A tryptophan stood at one end of our site, at the start of a helix, offering both a broad ring to lean on and backbone groups free for hydrogen bonding. From there a hydrophobic stretch ran to a cluster of arginines. This surface belonged to the target, a PAP2 family phosphatase from Actinomycetota, or possibly one domain of it.

The target sequence: MPGLRETDRELYEAIGQAGSPEVDLALRRLSRAANYSRLWVGSAAVLAGLGGPTGRRAAATGMVSVGLTSAVVNQGFKRVFRRDRPLRVDEDLNRHVRMPTSTSFPSGHSASAFAFAQGVSDTMPWTGIGLRILATAVAYSRIHTGVHYPADVAVGALIGMGIGQSTADLVSKRWP

The starting design, a 76-residue minibinder: MKKIFLIFLSLIKKQAKYLAKLRKKKKKIDEDGDDDDDELDEEIEEAEDLLIILIIFTIVFYLLKNELNFNKKIKQ

This is the structural model for those sequences.
Amino acid sequence: MPGLRETDRELYEAIGQAGSPEVDLALRRLSRAANYSRLWVGSAAVLAGLGGPTGRRAAATGMVSVGLTSAVVNQGFKRVFRRDRPLRVDEDLNRHVRMPTSTSFPSGHSASAFAFAQGVSDTMPWTGIGLRILATAVAYSRIHTGVHYPADVAVGALIGMGIGQSTADLVSKRWP
Amino acid sequence: MKKIFLIFLSLIKKQAKYLAKLRKKKKKIDEDGDDDDDELDEEIEEAEDLLIILIIFTIVFYLLKNELNFNKKIKQ
């Protein structure tokens, strides 16, 4: 019986064969746009600057969530769980982004995206739905662009959602 | 706010025109057989990144305003 690791690699390889030239470029650009959490920092600025008190609370909760998730992922999980990043099965440079030097598990982009979306969702649930759709696209782009296995992305999303909800719960108790 | 939304759209249009200009310059270099220009390639990537970021900020603003308007209607 093939193990979960083999299934994860097989799904990665199947995704590497999917797409079209237009989809490949769009996901490459989305993946780059999400570098350094700048999408989430900038989205927080939009919410805080243009969304009044509601937007400011959503932005603060989202950004605290991103910061905590980044710390847990980069200082905790990546130091304990070491996984090599995928071998690229195709030499199609149009879809690929720069390979990070850190370990593969879990995905920082995925974790940050879902942490922000979940943190915002408590205060602004409809905006949160849109951000979750965006977070899903960002997370998928990490597999499509050849830098993460699906499990890296899935676990990252779960860590981000968990921390985001915990942050939102604490904020609700302190500032009802 | 309709005015703020139009400002976002104007910024997106400006960035898209700038990116198109850079891509024309790159195509001309390639057609002439000149050496690759690493600074132009980086400028194109940065322009692409900023265009995507502006579009996403516009979407976030749209979602934000719709939610605040919806919340006002429910409370009335």

Every structure and every shift in binding that follows came from computation, with nothing measured at the bench. The binder had two helices, and the second made most of the contacts. Each design was built on the best one so far, which I call the reference, and compared with it.

## Design 1: D49S

We began with D49S, at a binder aspartate that formed salt bridges with target R32 and R38. It would seem that the substitution left predicted affinity where it was, so the starting design stayed the reference.

The serine hydrogen-bonded to the backbone of target R29 and touched R32 and A33. Binder E48 lost target R32 and binder I52 lost A33, but binder E42 and E46 picked up R32, with E46 also reaching R38. Nearby acids probably covered for the missing charge.

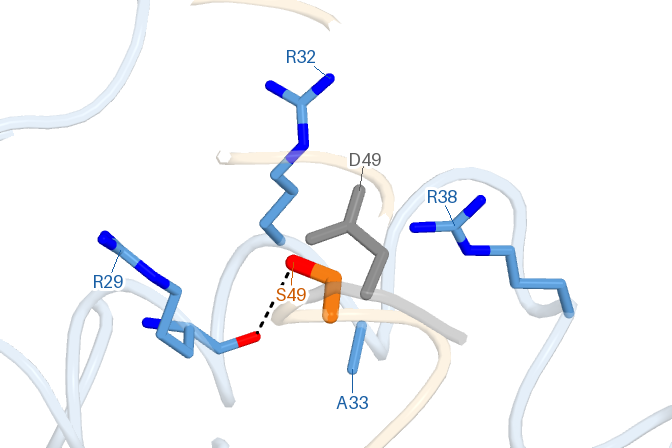
D49S, with the old side chain in gray, the new one in orange, and target R29, R32, A33 and R38 in blue. Only one of the repeated predictions is pictured each time, with dashes for its possible hydrogen bonds; the text goes by what most predictions agree on, which may be fewer bonds.

## Design 2: I52A

Next, I52A shortened a binder isoleucine that rested on target A33. It seemed to diminish predicted affinity severely, and was dropped. The binder could no longer be placed reliably, so I have no new contacts to describe. Perhaps one alanine facing another left too wide a gap.

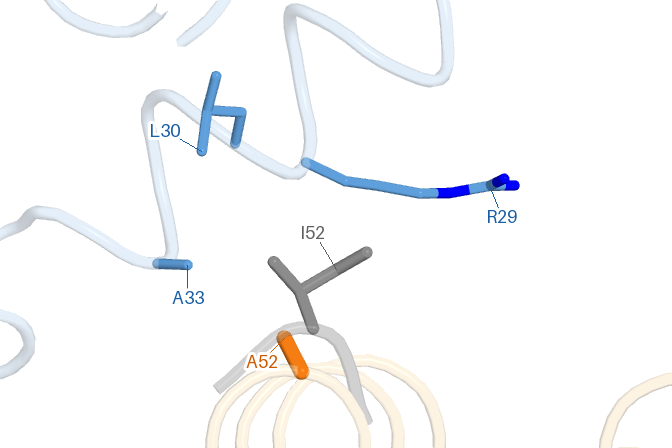
I52A laid onto the reference pose, with target R29, L30 and A33.

## Design 3: F57L

F57L replaced a binder ring that lay against target G42 and V46. Predicted binding improved after this substitution, and the design became the reference. The leucine kept those neighbors and added target S43. A glycine leaves only a shallow hollow on a helix, and a branched side chain may have fitted it better than a rigid ring.

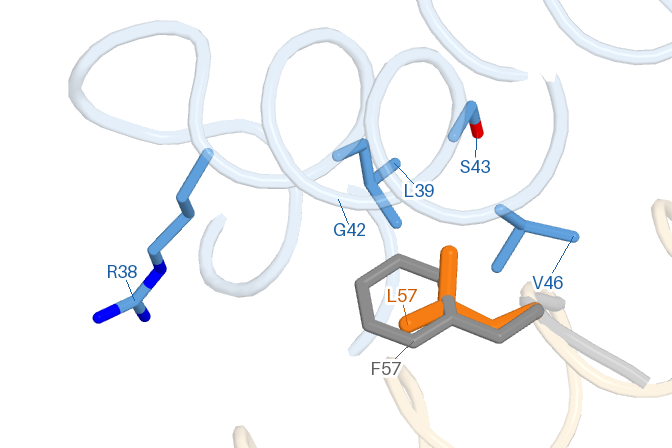
F57L beside target R38, L39, G42, S43 and V46.

## Design 4: L57A and E67A

Here two substitutions came together. L57A trimmed the new leucine on target G42, S43 and V46. E67A removed a glutamate that touched target M124 and our tryptophan, W126, and hydrogen-bonded to the backbone of W126 and T127 and to the T127 side chain.

With this pair on the binder, computed affinity decreased sharply relative to the reference, and neither was kept. No trustworthy pose emerged. Lost packing or lost hydrogen bonds could explain that, but we cannot divide the blame.

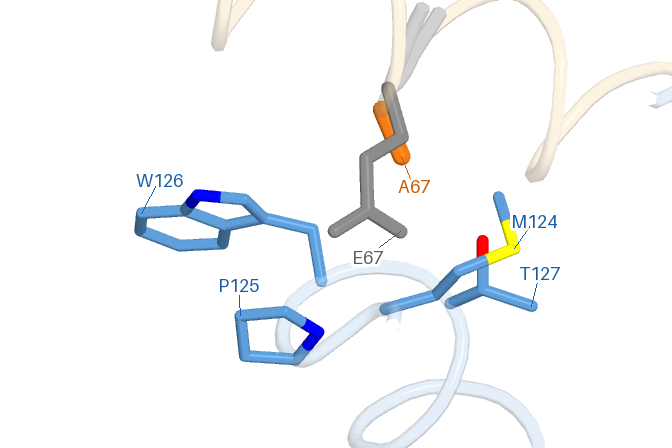
E67A laid onto the reference pose, with target M124, P125, W126 and T127.

## Design 5: I53L

I53L moved a branch in the binder side chain lying against target A33, R38 and L39. In silico, it lowered affinity greatly, and the isoleucine stayed. The bound arrangement was too uncertain to read contacts from. Since the two residues are isomers, I suspect that shape mattered here, beyond simple hydrophobicity.

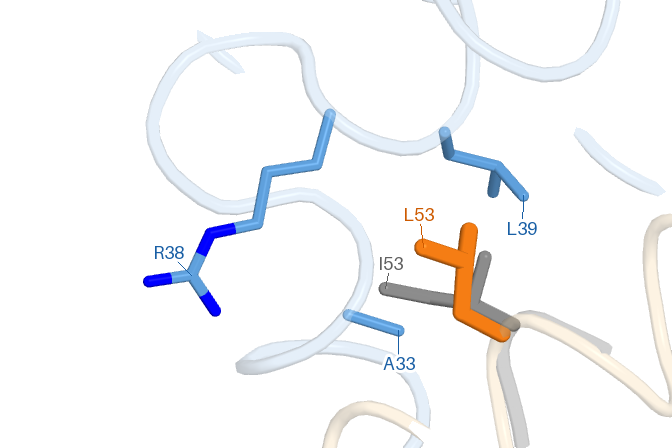
I53L beside target A33, R38 and L39.

## Design 6: V60L

V60L lengthened a binder valine that, in the reference, touched target S43 and L47. What happened to modelled binding was that it went up, and V60L joined F57L in the reference.

The leucine held on to those partners and also reached target V46 and L131, although binder L63 lost touch with target T127 and G130. Filling the space between the target's helices apparently outweighed that loss.

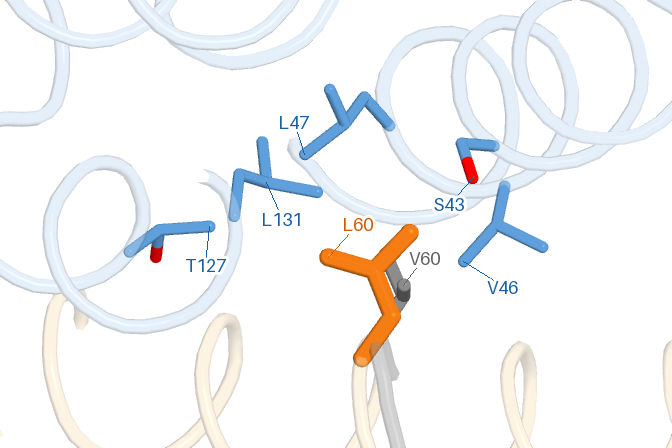
V60L among target S43, V46, L47, T127 and L131.

## Design 7: L64M

One turn along, L64M changed a binder leucine surrounded by target L47, L50, G51 and M124. It would seem that this left expected affinity unchanged, and the reference stood. Methionine met the same residues, while binder F61 gained a contact with target V46. The pocket seemed content with either hydrophobic side chain.

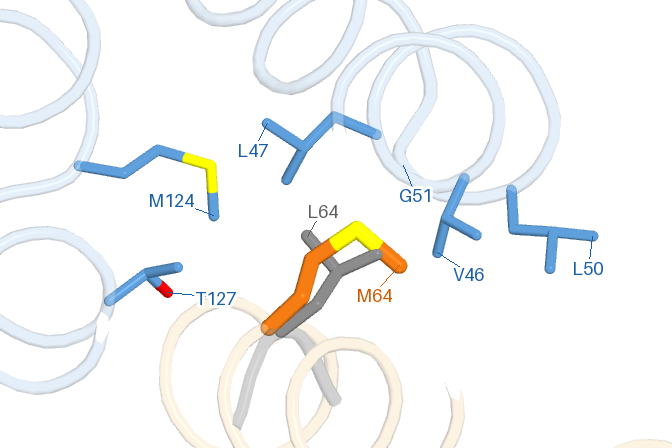
L64M among target V46, L47, L50, G51, M124 and T127.

## Design 8: E67F

E67F put an aromatic ring beside target W126, replacing the glutamate that leaned on M124 and W126 and hydrogen-bonded to W126 and T127. It seemed to diminish computed affinity drastically, and was set aside. The complex had no dependable pose. Backbone amides at the start of a helix want hydrogen-bond acceptors, and phenylalanine presumably left them unsatisfied.

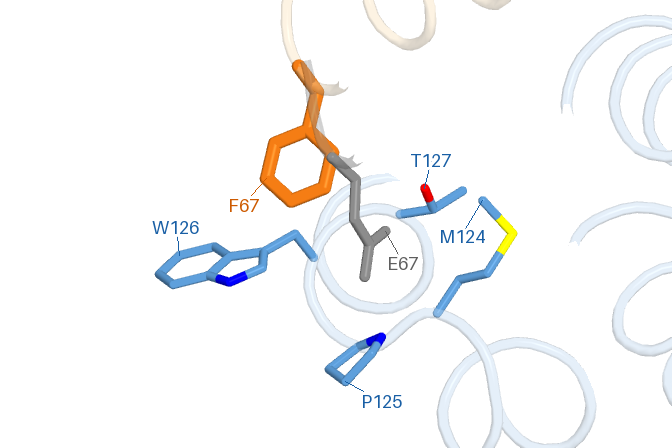
E67F beside target M124, P125, W126 and T127.

## Design 9: M1Q and L64M

M1Q changed the binder's first residue, which had no lasting contact with the target, while L64M revisited the leucine against target L47, L50, G51 and M124. Predicted binding improved after this pair, and both entered the reference.

Q1 found no steady partner, and M64 kept the leucine's neighbors, so the contacts did not explain the gain. L64M alone had been neutral, which hinted at M1Q or the combination, but M1Q was never tried by itself.

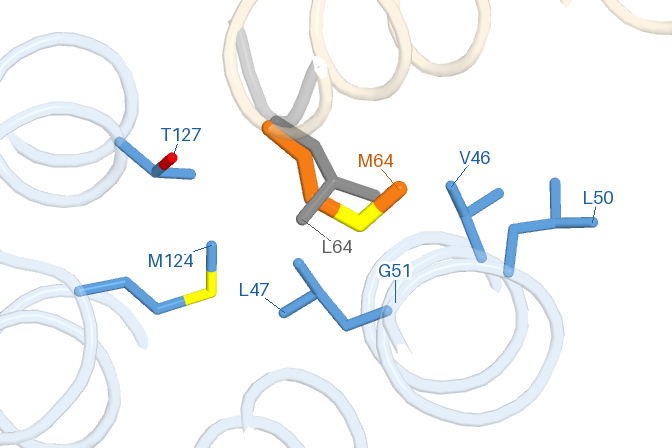
L64M with target V46, L47, L50, G51, M124 and T127.

## Design 10: K72A

K72A removed a lysine near the end of the binder's second helix, with no regular partner on the target. For this variant, predicted affinity matched the reference, which was retained. The alanine found no partner either, suggesting that this charge contributed little to the interface.

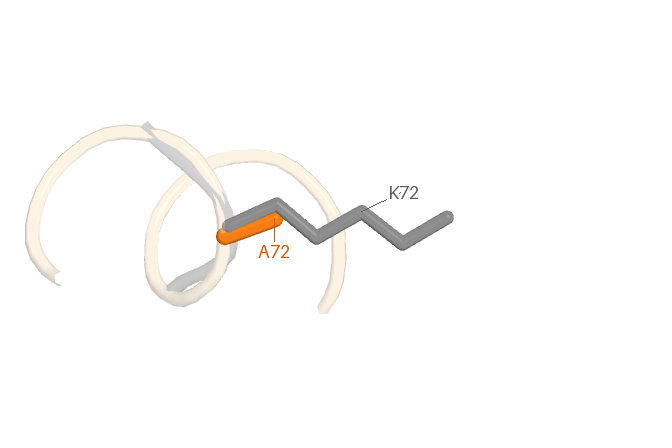
K72A on the binder, with no target residue close enough to draw.

## Design 11: S10L

Over on the binder's first helix, S10L replaced a serine that did not consistently touch the target. In silico, it did not appreciably alter affinity, and was not kept. The leucine likewise made no steady contact, so its extra hydrophobic surface probably had nothing on the target to cover.

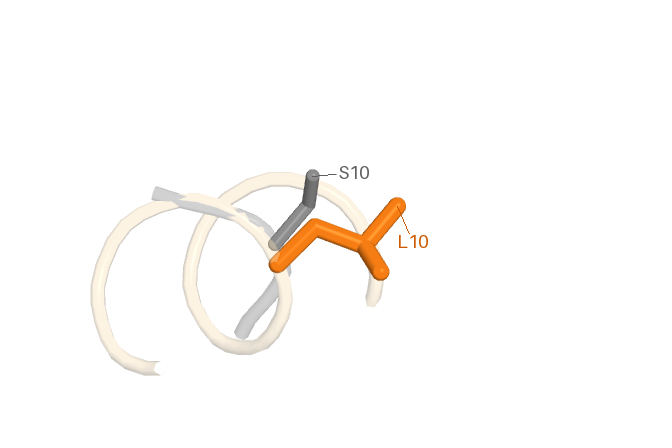
S10L on the binder, with no target residue near enough to show.

## Design 12: E67Q

E67Q swapped acid for amide at the binder glutamate that touched target M124 and hydrogen-bonded to W126 and T127. What happened to predicted binding was that it went down, so the glutamate remained.

Glutamine preserved the packing and the backbone hydrogen bonds, but lost the bond to the target's T127 side chain. That bond, and a negative charge at the positive end of a helix, probably both helped. This would also fit the steeper falls in the designs carrying alanine or phenylalanine, whose side chains could make none of these bonds.

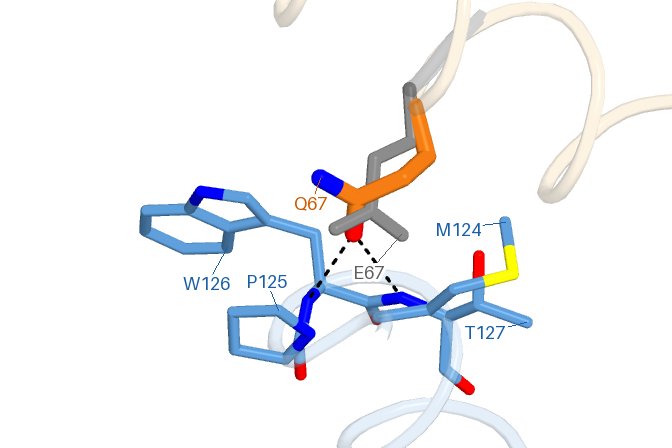
E67Q beside target M124, P125, W126 and T127.

## Design 13: R23Y

R23Y replaced a binder arginine that sat close to the like charge of target R29. It would seem that this left modelled affinity about where it was, and the reference held. The tyrosine did hydrogen-bond to target R29. Water may have screened the old repulsion and competed with the new bond, leaving little to gain.

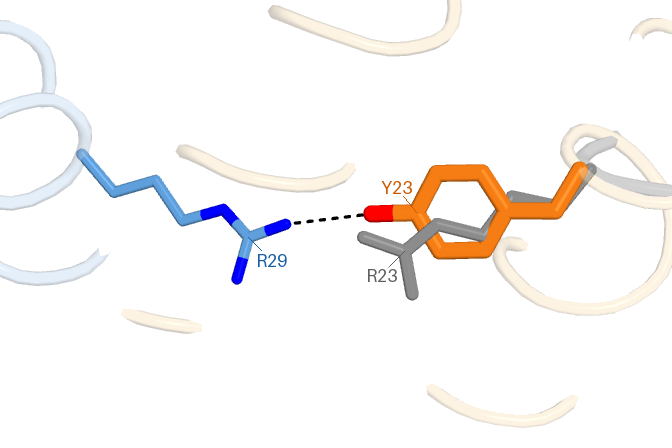
R23Y beside target R29.

## Design 14: E43Q

E43Q neutralized a glutamate in the binder's acidic stretch, one without a persistent target contact. It seemed to leave predicted affinity intact, and was not carried forward. The glutamine was equally unengaged. Compare E67Q: the same chemistry apparently mattered only where the side chain had partners.

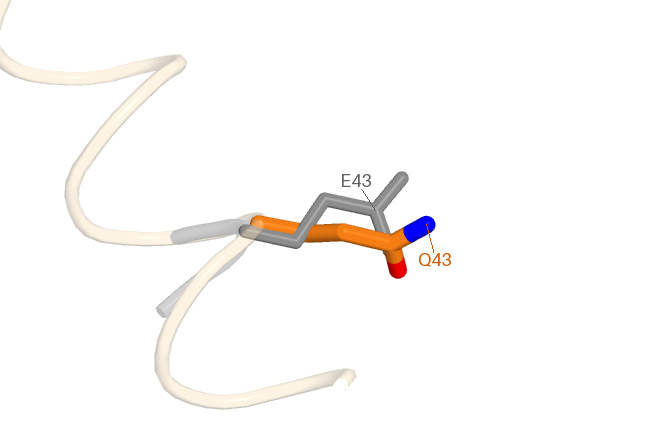
E43Q on the binder, with no target residue within drawing range.

## Design 15: S10L and I56V

S10L, at the binder serine with no steady target contact, now came with I56V, which shortened an isoleucine resting on target L39 and L134. Computed binding remained comparable, and neither was adopted.

Binder L10 stayed unengaged, and V56 kept the isoleucine's partners. Nearby, binder D49 gained target A33, binder I52 gained target L30, and binder I53 traded target A33 for L39. Small adjustments may have absorbed the loss of a methyl group.

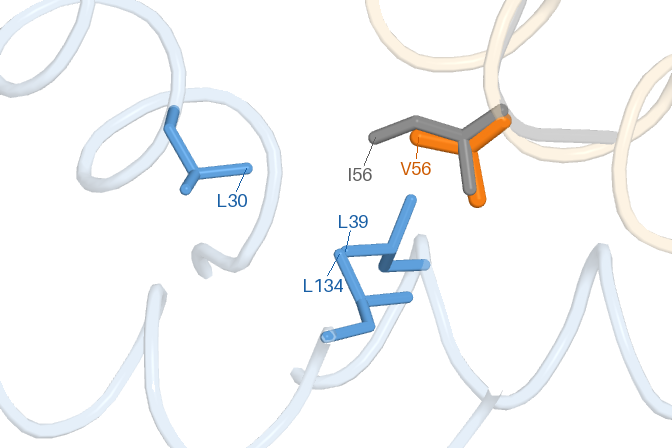
I56V beside target L30, L39 and L134.

## Design 16: I29Q

I29Q put a polar residue in the binder's first helix, where the isoleucine had no stable contact with the target. For this variant, expected affinity matched the reference, which stayed as it was. The glutamine made no lasting contact either, presumably because the position lay outside the interface.

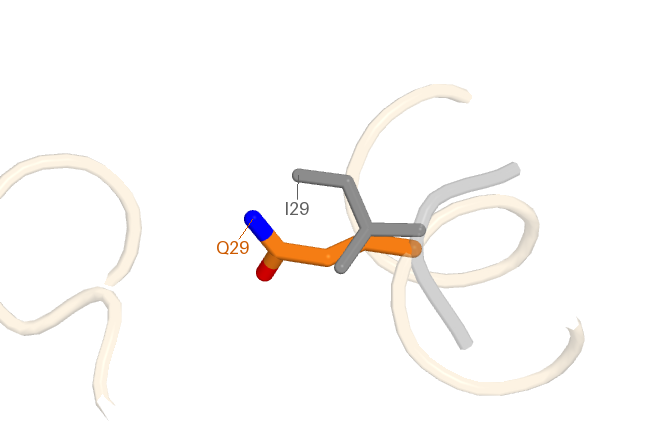
I29Q on the binder, with no target residue close enough to appear.

## What the target asked of a binder

The best overall was design 9, carrying M1Q, F57L, V60L and L64M. Its predicted binding was far better than that of the starting design, and its interface was modelled with confidence.

Its sequence: QKKIFLIFLSLIKKQAKYLAKLRKKKKKIDEDGDDDDDELDEEIEEAEDLLIILIILTILFYLMKNELNFNKKIKQ

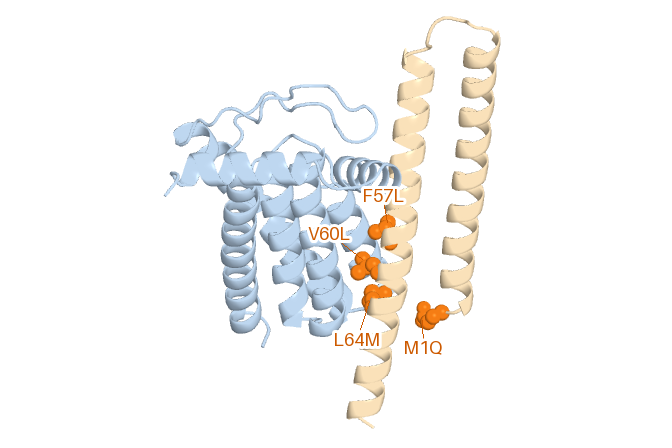
The whole final complex, with the target in pale blue, the binder in pale orange, and side chains that differ from the start as orange spheres.

So what did the predictions favor? They favored a helix that matched each part of the site in turn. Facing target R28, R29, R32 and R38 were the binder's acids E45, E48 and D49, though D49 could give way to serine with other acids nearby.

Along the hydrophobic stretch, they favored carefully sized aliphatic side chains on the binder: isoleucine at 52 and 53, leucine at 57 and 60, isoleucine or valine at 56, and methionine or leucine at 64, with methionine pulling ahead only alongside M1Q. Binder I4, F8, F61 and L68 completed the packing but were never varied. Beside target W126 and T127, the preference was for glutamate at binder position 67, where even glutamine fell short.

Single substitutions away from the interface made little predicted difference. The things to avoid, by these predictions, were shrinking binder I52 to alanine, moving the branch of I53, and giving up the carboxylate that E67 held beside the target's tryptophan.